Reading an Antibody Interface on an ArsR-Family Regulator, One Candidate at a Time

The chemical problem here is a crowded patch of charge. The site is a strand-and-loop surface rich in arginine and lysine, but acidic residues sit among the basic ones, and a proline and a few small hydrophobic surfaces lie between them. A binder has to pair its charges correctly over a short distance and still find something to pack against. The target is a bacterial transcriptional regulator of the ArsR family, a group of winged-helix proteins that bind DNA. The binder is an antibody Fv, with one heavy and one light variable domain. Everything reported here about structure or binding was computed by a model; none of it was measured in a laboratory.

Target sequence: MAHLDRVFHSLSDGTRRAIIAQLACGPASISDLAQRHHMALPSFMKHIRVLEESEIVVSRKTGRVRMCELRPDALTAAQGWLEQERRIWETRLNQLDAFVETLAAKENTRGHK
Starting antibody, heavy and light chains: VH: EVQLVQSGAEVKKPGASVKVSCKASGYTFTGYHMYWVRQAPGQGLEWIGEINTFSGYTNFNEKFKSRATLTVDTSTSTAYLELSSLRSEDTAVYYCARGYRLSYWGQGTLVTVSS VL: DIQMTQSPSSLSASVGDRVTITCKASQNVGTRLAWFQQKPGKAPKGLIRSADTLQSGVPSRFSGSGSGTDFTLTISSLQPEDFATYYCQQYEWIEATFGQGTKVEIK

The two are predicted to dock like this:
């Protein structure tokens, strides 16, 4: 399975997207994140595991807590794929628009009666 | 190819500062933490700190926290370590390493502190 | 504040010998343990990550095992190019810590 597939799988869940949004504001302890999402710690850890396996987050220990943070540039693969697809579609639409304008110019220069 | 190329050797007097650069290529610079590690002559490896190259967030070994500064310039894919108030015991080879798994290391920068 | 202790500090062995180096963490690090090789005058080179996973390009004679606090690096048949110092490193805690190193000398 490609890394990109795992990233999109992780992003397909509302709770996991909310966790990512929270971590965009900075590192946070696992217990604080679980509390904010009104979720028991074992259930919350299932989401963290999915996010870690897709390499979107990393959790590490410091003192008596486990801190979670976004990995650097965690969503770049997904963003890059989406941007590339949009550029392909924009190119095809520009080509179609140019073709349609050529057809319109031909209609206008034919004249009528 | 992943490469980490560091700035050249430096000779400093006690009390001065040094700034070591680490230019990355062959991968997405903002995709990995950058670690800084040093090795005094004949000694083992000592972690100085890390920087999240995307967010700029840093973590330091308590020993260096007051004297070390880690920065990045994402436009040049370059990480920097600045160590101030140098002492003779800071004489070491300073390495950058691509973080988390530390699979790629720079060639090292010898910093010699002597009067 | 995790201490990593390697044993032995140094050893001498002949080409072809099986060499075993141990690393003990003062607290549980799960499988977040790496091994590095460093030859004189060179930067360290990654050998193993996640306690048992060989890095790309590392000869299969190298292997790692362990979890929790006790870890082992094994060289199944020592070669002349394996003369080096070996380090373990934990990355479960934010403060990365290294073992003191094990120098392997070829007889």
């Amino acid at each position: 399975m490609a890394h990109l597939d795992r990233v999109f799988h992780s992003l397909s869940d509302g709770t996991r997207r909310a966790i990512i949004a929270q971590l965009a504001c900075g590192p946070a302890s696992i217990s604080d994140l679980a509390q904010r999402h009104h979720m028991a710690l074992p259930s919350f850890m299932k989401h963290i595991r999915v996010l870690e396996e897709s390499e979107i987050v990393v959790s590490r220990k410091t003192g008596r807590v486990r801190m979670c943070e976004l990995r650097p540039d965690a969503l770049t693969a997904a963003q890059g794929w989406l941007e590339q697809e949009r550029r392909i579609w924009e190119t095809r639409l520009n080509q179609l628009d140019a073709f349609v304008e050529t057809l319109a110019a031909k209609e206008n220069t034919r004249g009528h009666k | 190819e992943v490469q980490l190329v560091q700035s050249g050797a430096e000779v400093k007097k006690p009390g001065a500062s040094v700034k070591v650069s680490c230019k990355a290529s062959g991968y997405t610079f903002t995709g990995y933490h950058m670690y800084w590690v040093r090795q005094a002559p004949g000694q083992g490896l000592e972690w100085i700190g890390e920087i999240n190259t995307f967010s700029g967030y840093t973590n330091f070994n308590e020993k260096f926290k007051s004297r070390a500064t880690l920065t990045v310039d994402t436009s040049t894919s370059t990480a920097y370590l600045e160590l101030s108030s140098l002492r003779s015991e800071d004489t070491a080879v300073y390495y950058c390493a691509r973080g988390y798994r530390l699979s790629y290391w720079g060639q090292g920068t010898l910093v010699t502190v002597s009067s | 504040d995790i201490q990593m202790t390697q044993s032995p500090s140094s050893l001498s062995a002949s080409v072809g010998d099986r060499v075993t180096i141990t690393c003990k963490a003062s607290q549980n690090v799960g499988t977040r343990l790496a091994w590095f090789q460093q030859k004189p005058g060179k930067a360290p080179k990654g050998l193993i990550r996640s306690a048992d996973t060989l890095q790309s390009g590392v000869p299969s004679r190298f292997s790692g095992s362990g979890s929790g606090t006790d870890f082992t690096l094994t060289i199944s048949s020592l070669q002349p190019e394996d003369f080096a110092t070996y380090y373990c490193q934990q990355y479960e805690w934010i403060e990365a810590t290294f073992g003191q190193g094990t120098k392997v000398e070829i007889k």

Residues are numbered sequentially along each chain. In the starting model, the heavy chain covered the loop around target Pro72 and Asp73 and reached Arg60, while the light chain ran along the strand from Ser59 to Gly63. Each candidate below was built on the best design so far and compared with it.

1. The first candidate carried heavy Asn52Ile + light Glu92Phe. For this pair, binding to the target was predicted to be far lower, so the starting design stood. Heavy Asn52, in the second heavy CDR loop, had hydrogen-bonded to target Glu69 and packed against Pro72. Light Glu92, in the third light loop, had formed a salt bridge with Arg66, packed on Lys61 and paired with it backbone to backbone. The model could not place the variant reliably, so its new contacts are unknown. One plausible reason is that isoleucine and phenylalanine are nonpolar and could not replace the lost polar and charged contacts.

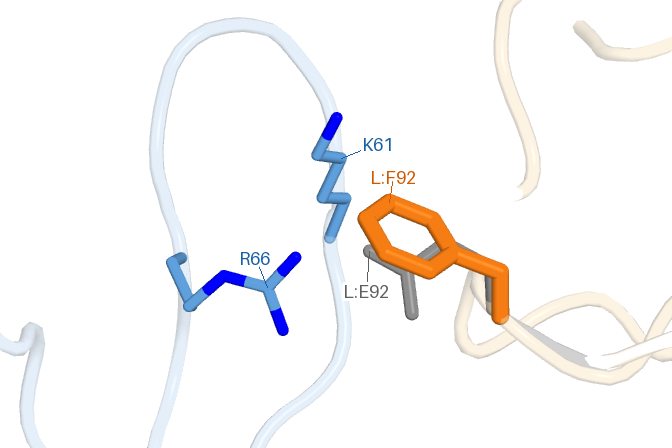
Light Glu92Phe laid onto the earlier design's pose, with the old side chain in gray, the new one in orange and target residues Lys61 and Arg66 in blue. These views use one predicted model apiece and draw its polar contacts as dashes; the text counts only contacts that most of the models share.

2. Consider heavy Asn52Gly + light Ile94Val, which was predicted to worsen binding greatly; neither mutation was kept. Light Ile94, also in the third light loop, had packed on target Arg60 and Thr62, and its backbone had hydrogen-bonded with that of Lys61. Valine is only slightly smaller, whereas glycine at heavy 52 removes the side chain altogether. That loss probably mattered, but the variant had no dependable pose and the two changes cannot be separated.

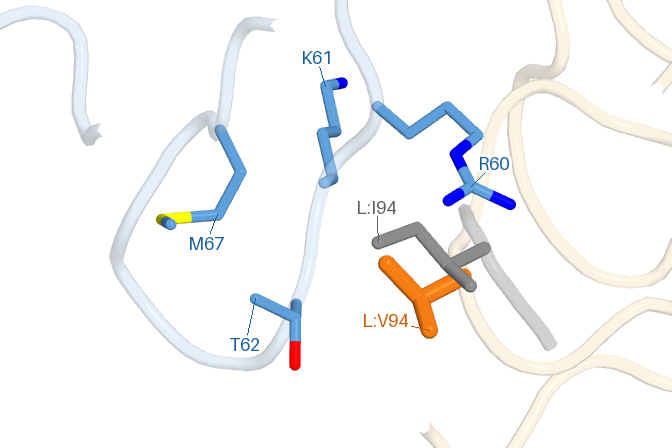
Light Ile94Val beside target residues Arg60, Lys61, Thr62 and Met67.

3. Under the heavy Thr30Met + heavy Phe54Gly variant, interaction with the target was predicted to be essentially unaffected. The best design so far was left unchanged. Thr30, in the first heavy loop, had hydrogen-bonded to target Asp73 through both backbone and side chain; Met30 kept only a slight touch on Pro72. Phe54, in the second heavy loop, had packed on Pro72 and Asp73, and Gly54 made no lasting contact. The contacts alone do not explain why so much could go at so little predicted cost, though this edge of the interface may contribute little.

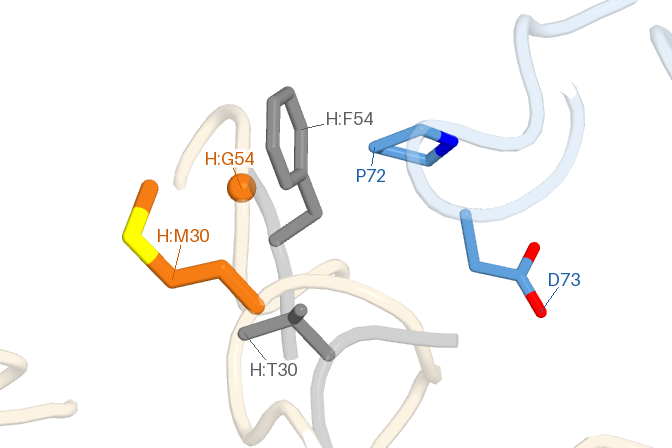
Heavy Thr30Met and Phe54Gly beside target residues Pro72 and Asp73.

4. Next came heavy Thr28Leu + heavy Glu50Arg. For this candidate, binding was predicted to be far lower, and the mutations were dropped. Thr28 had only grazed target Asp73. Glu50, in the second heavy loop, had formed a salt bridge with Arg60, although it also sat near the like-charged Glu69. No trustworthy pose came back, but arginine at 50 would set positive charge against Arg60, a likely source of repulsion.

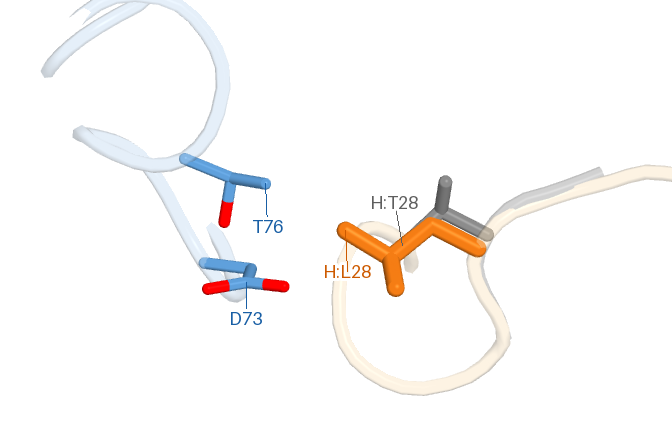
Heavy Thr28Leu laid onto the earlier design's pose, with target residues Asp73 and Thr76.

5. Consider heavy Asn52Ser + light Tyr91Arg, which was predicted to weaken binding severely, so the starting design still led. Serine is polar like asparagine but shorter, and Asn52 had been reaching Glu69 and Pro72. Light Tyr91, in the third light loop, had made only a light contact with target Arg60. The variant's own contacts could not be read. An arginine there may have been repelled by Arg60, though the serine could equally share the blame.

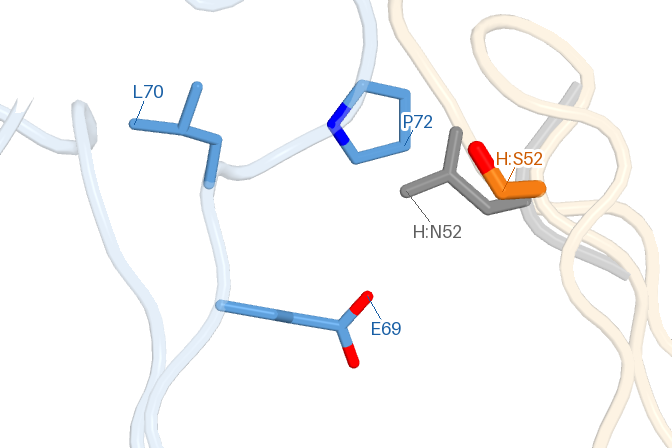
Heavy Asn52Ser laid onto the earlier design's pose, with target residues Glu69, Leu70 and Pro72.

6. Under the heavy His33Tyr + heavy Tyr35Asp variant, interaction with the target was predicted to be favoured, and both mutations were carried forward. His33, in the first heavy loop, had packed only on Pro72. Tyr33 packed on Val58, Glu69 and Pro72, and hydrogen-bonded to Glu69. Against that, Asp35 lost the hydrogen bond Tyr35 had made to Arg60, and Asn52 lost its hydrogen bond to Glu69. The gain probably came from tyrosine pairing a broad aromatic surface with a polar hydroxyl, but the two mutations were never tested apart.

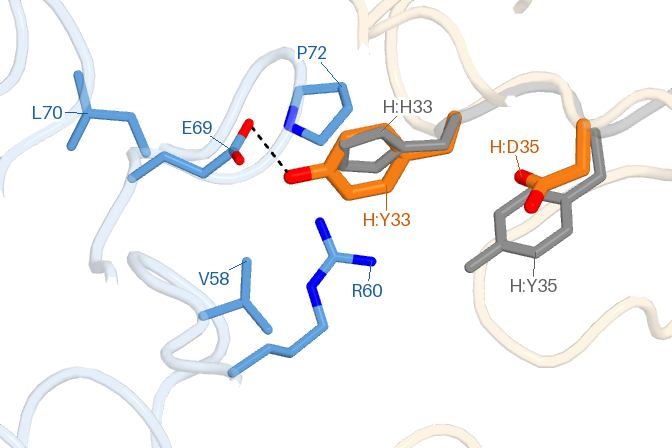
Heavy His33Tyr and Tyr35Asp beside target residues Val58, Arg60, Glu69, Leu70 and Pro72.

7. On this new background came heavy Asn52Ser + light Glu92Tyr. For this pair, binding was predicted to be far lower, and the best design so far held. Asn52 now hydrogen-bonded to the backbone of target Leu70 while still packing on Pro72. Glu92 still bridged to Arg66 and lay against Lys61. Tyrosine is polar but uncharged, so losing the acid beside two basic residues is a reasonable suspect. The pose was too uncertain to show what replaced it.

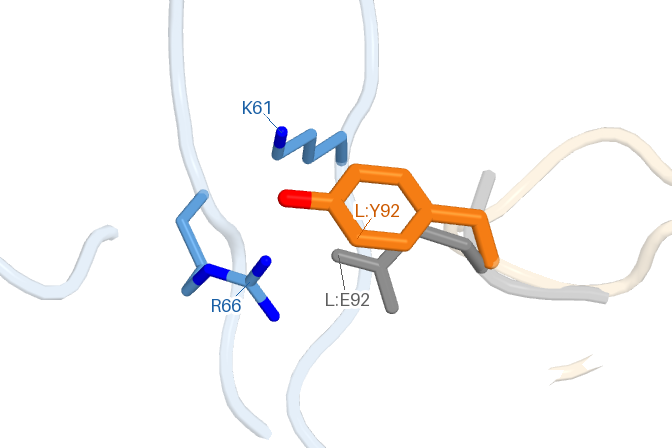
Light Glu92Tyr laid onto the earlier design's pose, with target residues Lys61 and Arg66.

8. Consider light Arg32Lys + light Trp93Asp, which was predicted to worsen binding by a wide margin; neither was adopted. Arg32, in the first light loop, had formed a salt bridge with target Glu52 and hydrogen-bonded to the backbone of Ser59, despite lying near like-charged Arg66. Lys32 reproduced all of this. Trp93, in the third light loop, had packed on Lys61, Thr62 and Gly63, whereas Asp93 only brushed Arg60, Lys61 and Thr62. Light Glu95 also lost its hydrogen bond to Thr62. The contacts therefore point towards the lost aromatic surface at 93, without proving it.

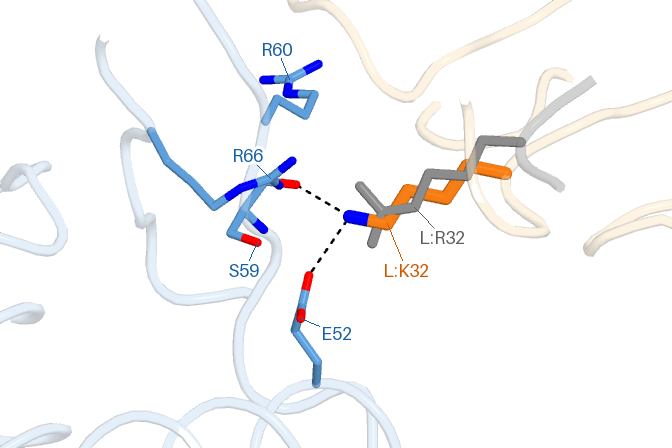
Light Arg32Lys beside target residues Glu52, Ser59, Arg60 and Arg66.

9. Under the heavy Asn52Ser + light Ile94Phe variant, interaction with the target was predicted to be strongly disfavoured, and the design from before was retained. Ile94 had by now packed on Met67 as well as Arg60 and Thr62, with its backbone still paired to Lys61. No reliable pose was available for the variant. Phenylalanine is hydrophobic too, but bulkier, and may not have suited the same space; Ser52 remains a second possible cause.

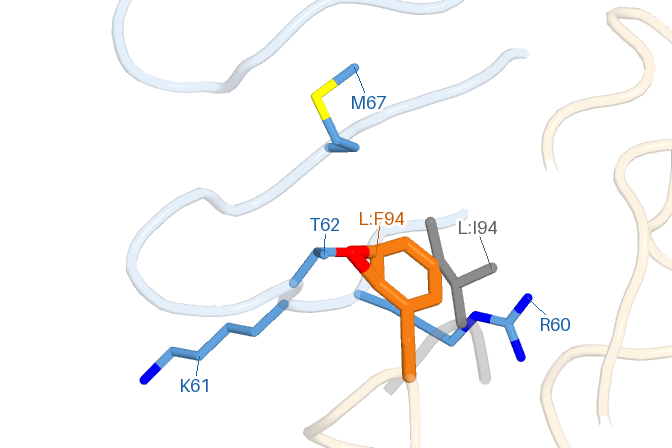
Light Ile94Phe beside target residues Arg60, Lys61, Thr62 and Met67.

10. The following candidate combined heavy Thr30Glu + heavy Phe54Gln. For these mutations, binding was predicted to be lower, and they were not kept. Glu30 lost both hydrogen bonds to target Asp73 and only skimmed Pro72. Gln54 still packed on Pro72 but no longer on Asp73. Contacts at both positions had been lost before without a predicted penalty, so the new negative charge near Asp73 is one possible reason for the decline.

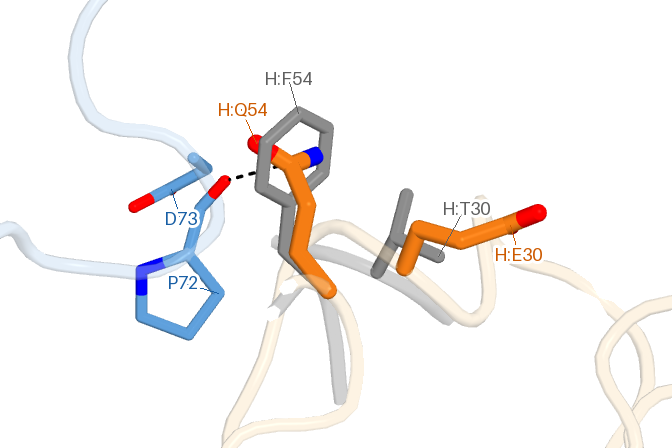
Heavy Phe54Gln and Thr30Glu beside target residues Pro72 and Asp73.

11. Consider light Tyr91Asp + light Trp93Asp, which was predicted to damage binding heavily, leaving the best design so far in place. Asp91 made the same slight contact with Arg60 as Tyr91 had. Asp93 again gave up the packing on Lys61, Thr62 and Gly63 for glancing contacts. Farther away, heavy Tyr100 came off Val58 and light Glu95 lost its hydrogen bond to Thr62. An acid near Lys61 might sound attractive, but it probably could not make up for tryptophan's large surface.

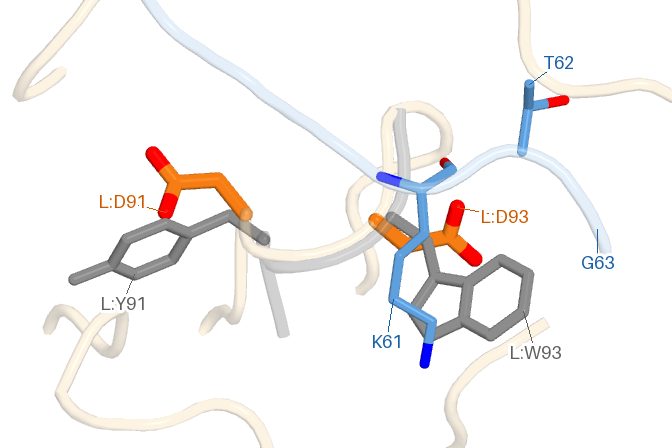
Light Trp93Asp and Tyr91Asp beside target residues Lys61, Thr62 and Gly63.

12. Under the heavy Glu50Gln + light Ile94Glu variant, interaction with the target was predicted to be strongly disfavoured, and neither mutation went forward. Gln50 kept a hydrogen bond to Arg60 but lost the salt bridge. Glu94 kept its backbone pairing with Lys61 and its packing on Arg60 and Thr62, but left Met67. Heavy Asn52 regained its hydrogen bond to Glu69 and heavy Arg101 formed a salt bridge with Glu55, yet heavy Tyr100 left Val58 and light Glu95 lost Thr62. Neutralising position 50 beside Arg60 may have cost the most, but that is not isolated.

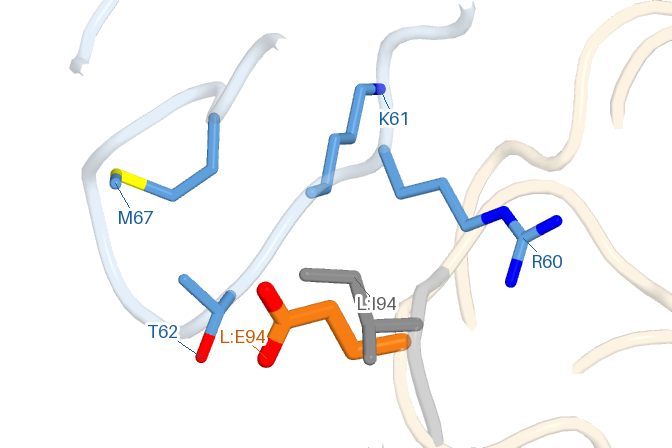
Light Ile94Glu beside target residues Arg60, Lys61, Thr62 and Met67.

13. Then came heavy Glu50Ser + light Arg32Tyr. For this pair, binding was predicted to be far lower, and the best design so far stayed put. Ser50 held nothing on the target, so the bridge to Arg60 was gone. Tyr32 likewise lost the links to Glu52 and Ser59. Removing two charged partners at once is a likely explanation.

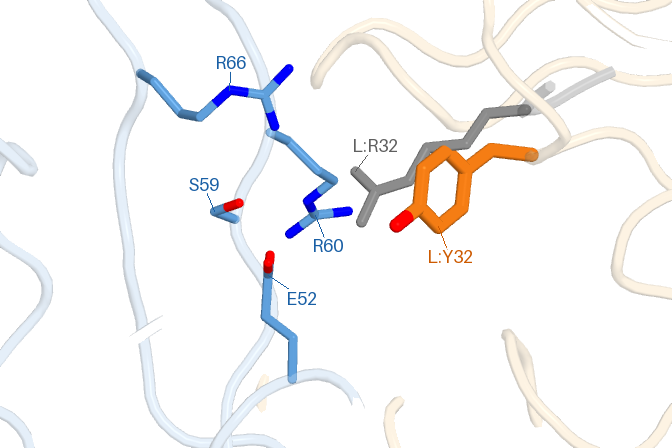
Light Arg32Tyr beside target residues Glu52, Ser59, Arg60 and Arg66.

14. Consider heavy Tyr33Trp + heavy Asn52Asp, which was predicted to worsen binding drastically, so Tyr33 and Asn52 both remained. Tyr33 had been packing on Val58, Glu69 and Pro72 and hydrogen-bonding to Glu69. Tryptophan is aromatic but larger and lacks the hydroxyl, while Asp52 would add negative charge in the region of Glu69. Repulsion there is plausible, but no dependable pose was available to test the idea.

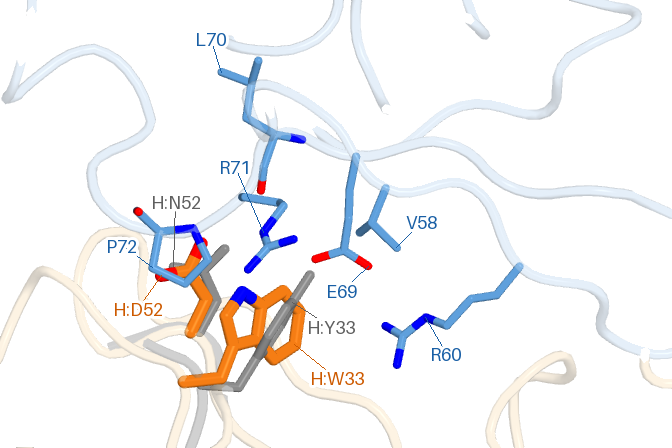
Heavy Tyr33Trp and Asn52Asp laid onto the earlier design's pose, with target residues Val58, Arg60, Glu69, Leu70, Arg71 and Pro72.

15. Under the heavy Tyr32Asp + heavy Asn59Tyr variant, interaction with the target was predicted to be favoured, and both mutations were taken up. Asp32, in the first heavy loop, lightly touched Arg71 and Pro72, where Tyr32 had touched only Pro72. Tyr59, at the end of the second heavy loop, traded slight contacts with Arg60 and Glu69 for slight ones with Pro27, Met67 and Glu69. Elsewhere, heavy Tyr100 packed on Arg60, light Trp93 hydrogen-bonded to the backbone of Gly63, and light Glu95 packed on Thr62, while heavy Thr30 lost its hydrogen bonds to Asp73. An acid near Arg71 may have helped, but the direct contacts are too slight to explain the gain fully.

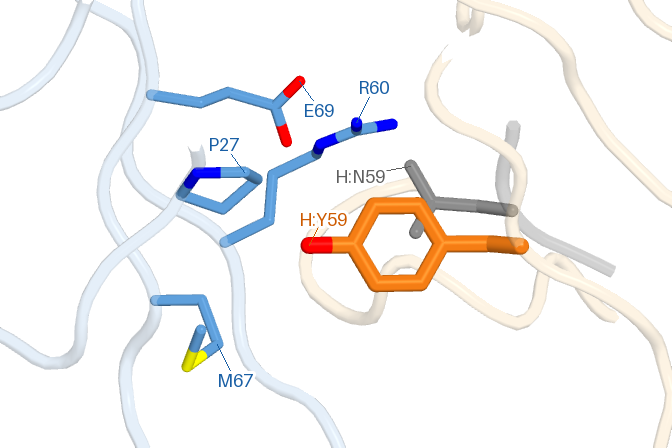
Heavy Asn59Tyr beside target residues Pro27, Arg60, Met67 and Glu69.

This was the best design overall. It carried heavy Tyr32Asp, His33Tyr, Tyr35Asp and Asn59Tyr, and was predicted to bind far better than the starting antibody.

Final antibody, heavy and light chains: VH: EVQLVQSGAEVKKPGASVKVSCKASGYTFTGDYMDWVRQAPGQGLEWIGEINTFSGYTYFNEKFKSRATLTVDTSTSTAYLELSSLRSEDTAVYYCARGYRLSYWGQGTLVTVSS VL: DIQMTQSPSSLSASVGDRVTITCKASQNVGTRLAWFQQKPGKAPKGLIRSADTLQSGVPSRFSGSGSGTDFTLTISSLQPEDFATYYCQQYEWIEATFGQGTKVEIK

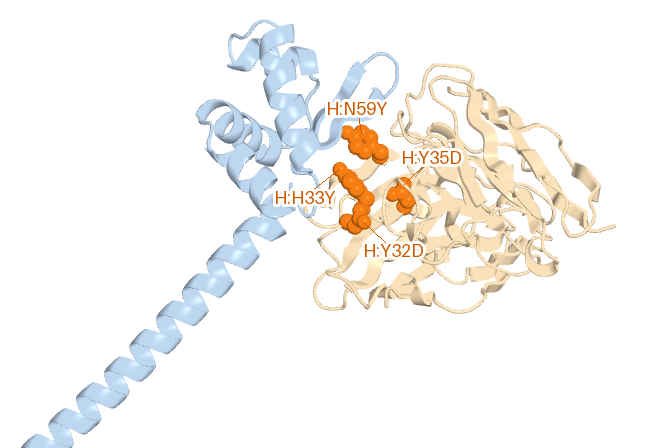
The whole final complex, with the target in pale blue, the binder in pale orange and the side chains that differ from the start shown as orange spheres.

So what does this target want from a binder? The predictions favor acids facing its basic residues: heavy Glu50 for Arg60, and light Glu92 for Arg66 and Lys61. Every replacement tried at either position accompanied a large predicted loss, though always with a second mutation. At light 32, they favor a positive side chain for Glu52; lysine kept arginine's contacts, but its effect on binding was not isolated. Light 93 appears to need a broad aromatic such as tryptophan, and aspartate looks best avoided. Light 94 favored isoleucine over valine, phenylalanine or glutamate, again only in combinations.

On the heavy chain, tyrosine at 33 suits the mixed surface of Val58, Glu69 and Pro72, and asparagine at 52 is the cautious choice beside it. Positions 30 and 54 looked more forgiving, but adding an acid near Asp73 seems unwise. Aspartate at 32 and tyrosine at 59 were favored as a pair, so their separate contributions remain open.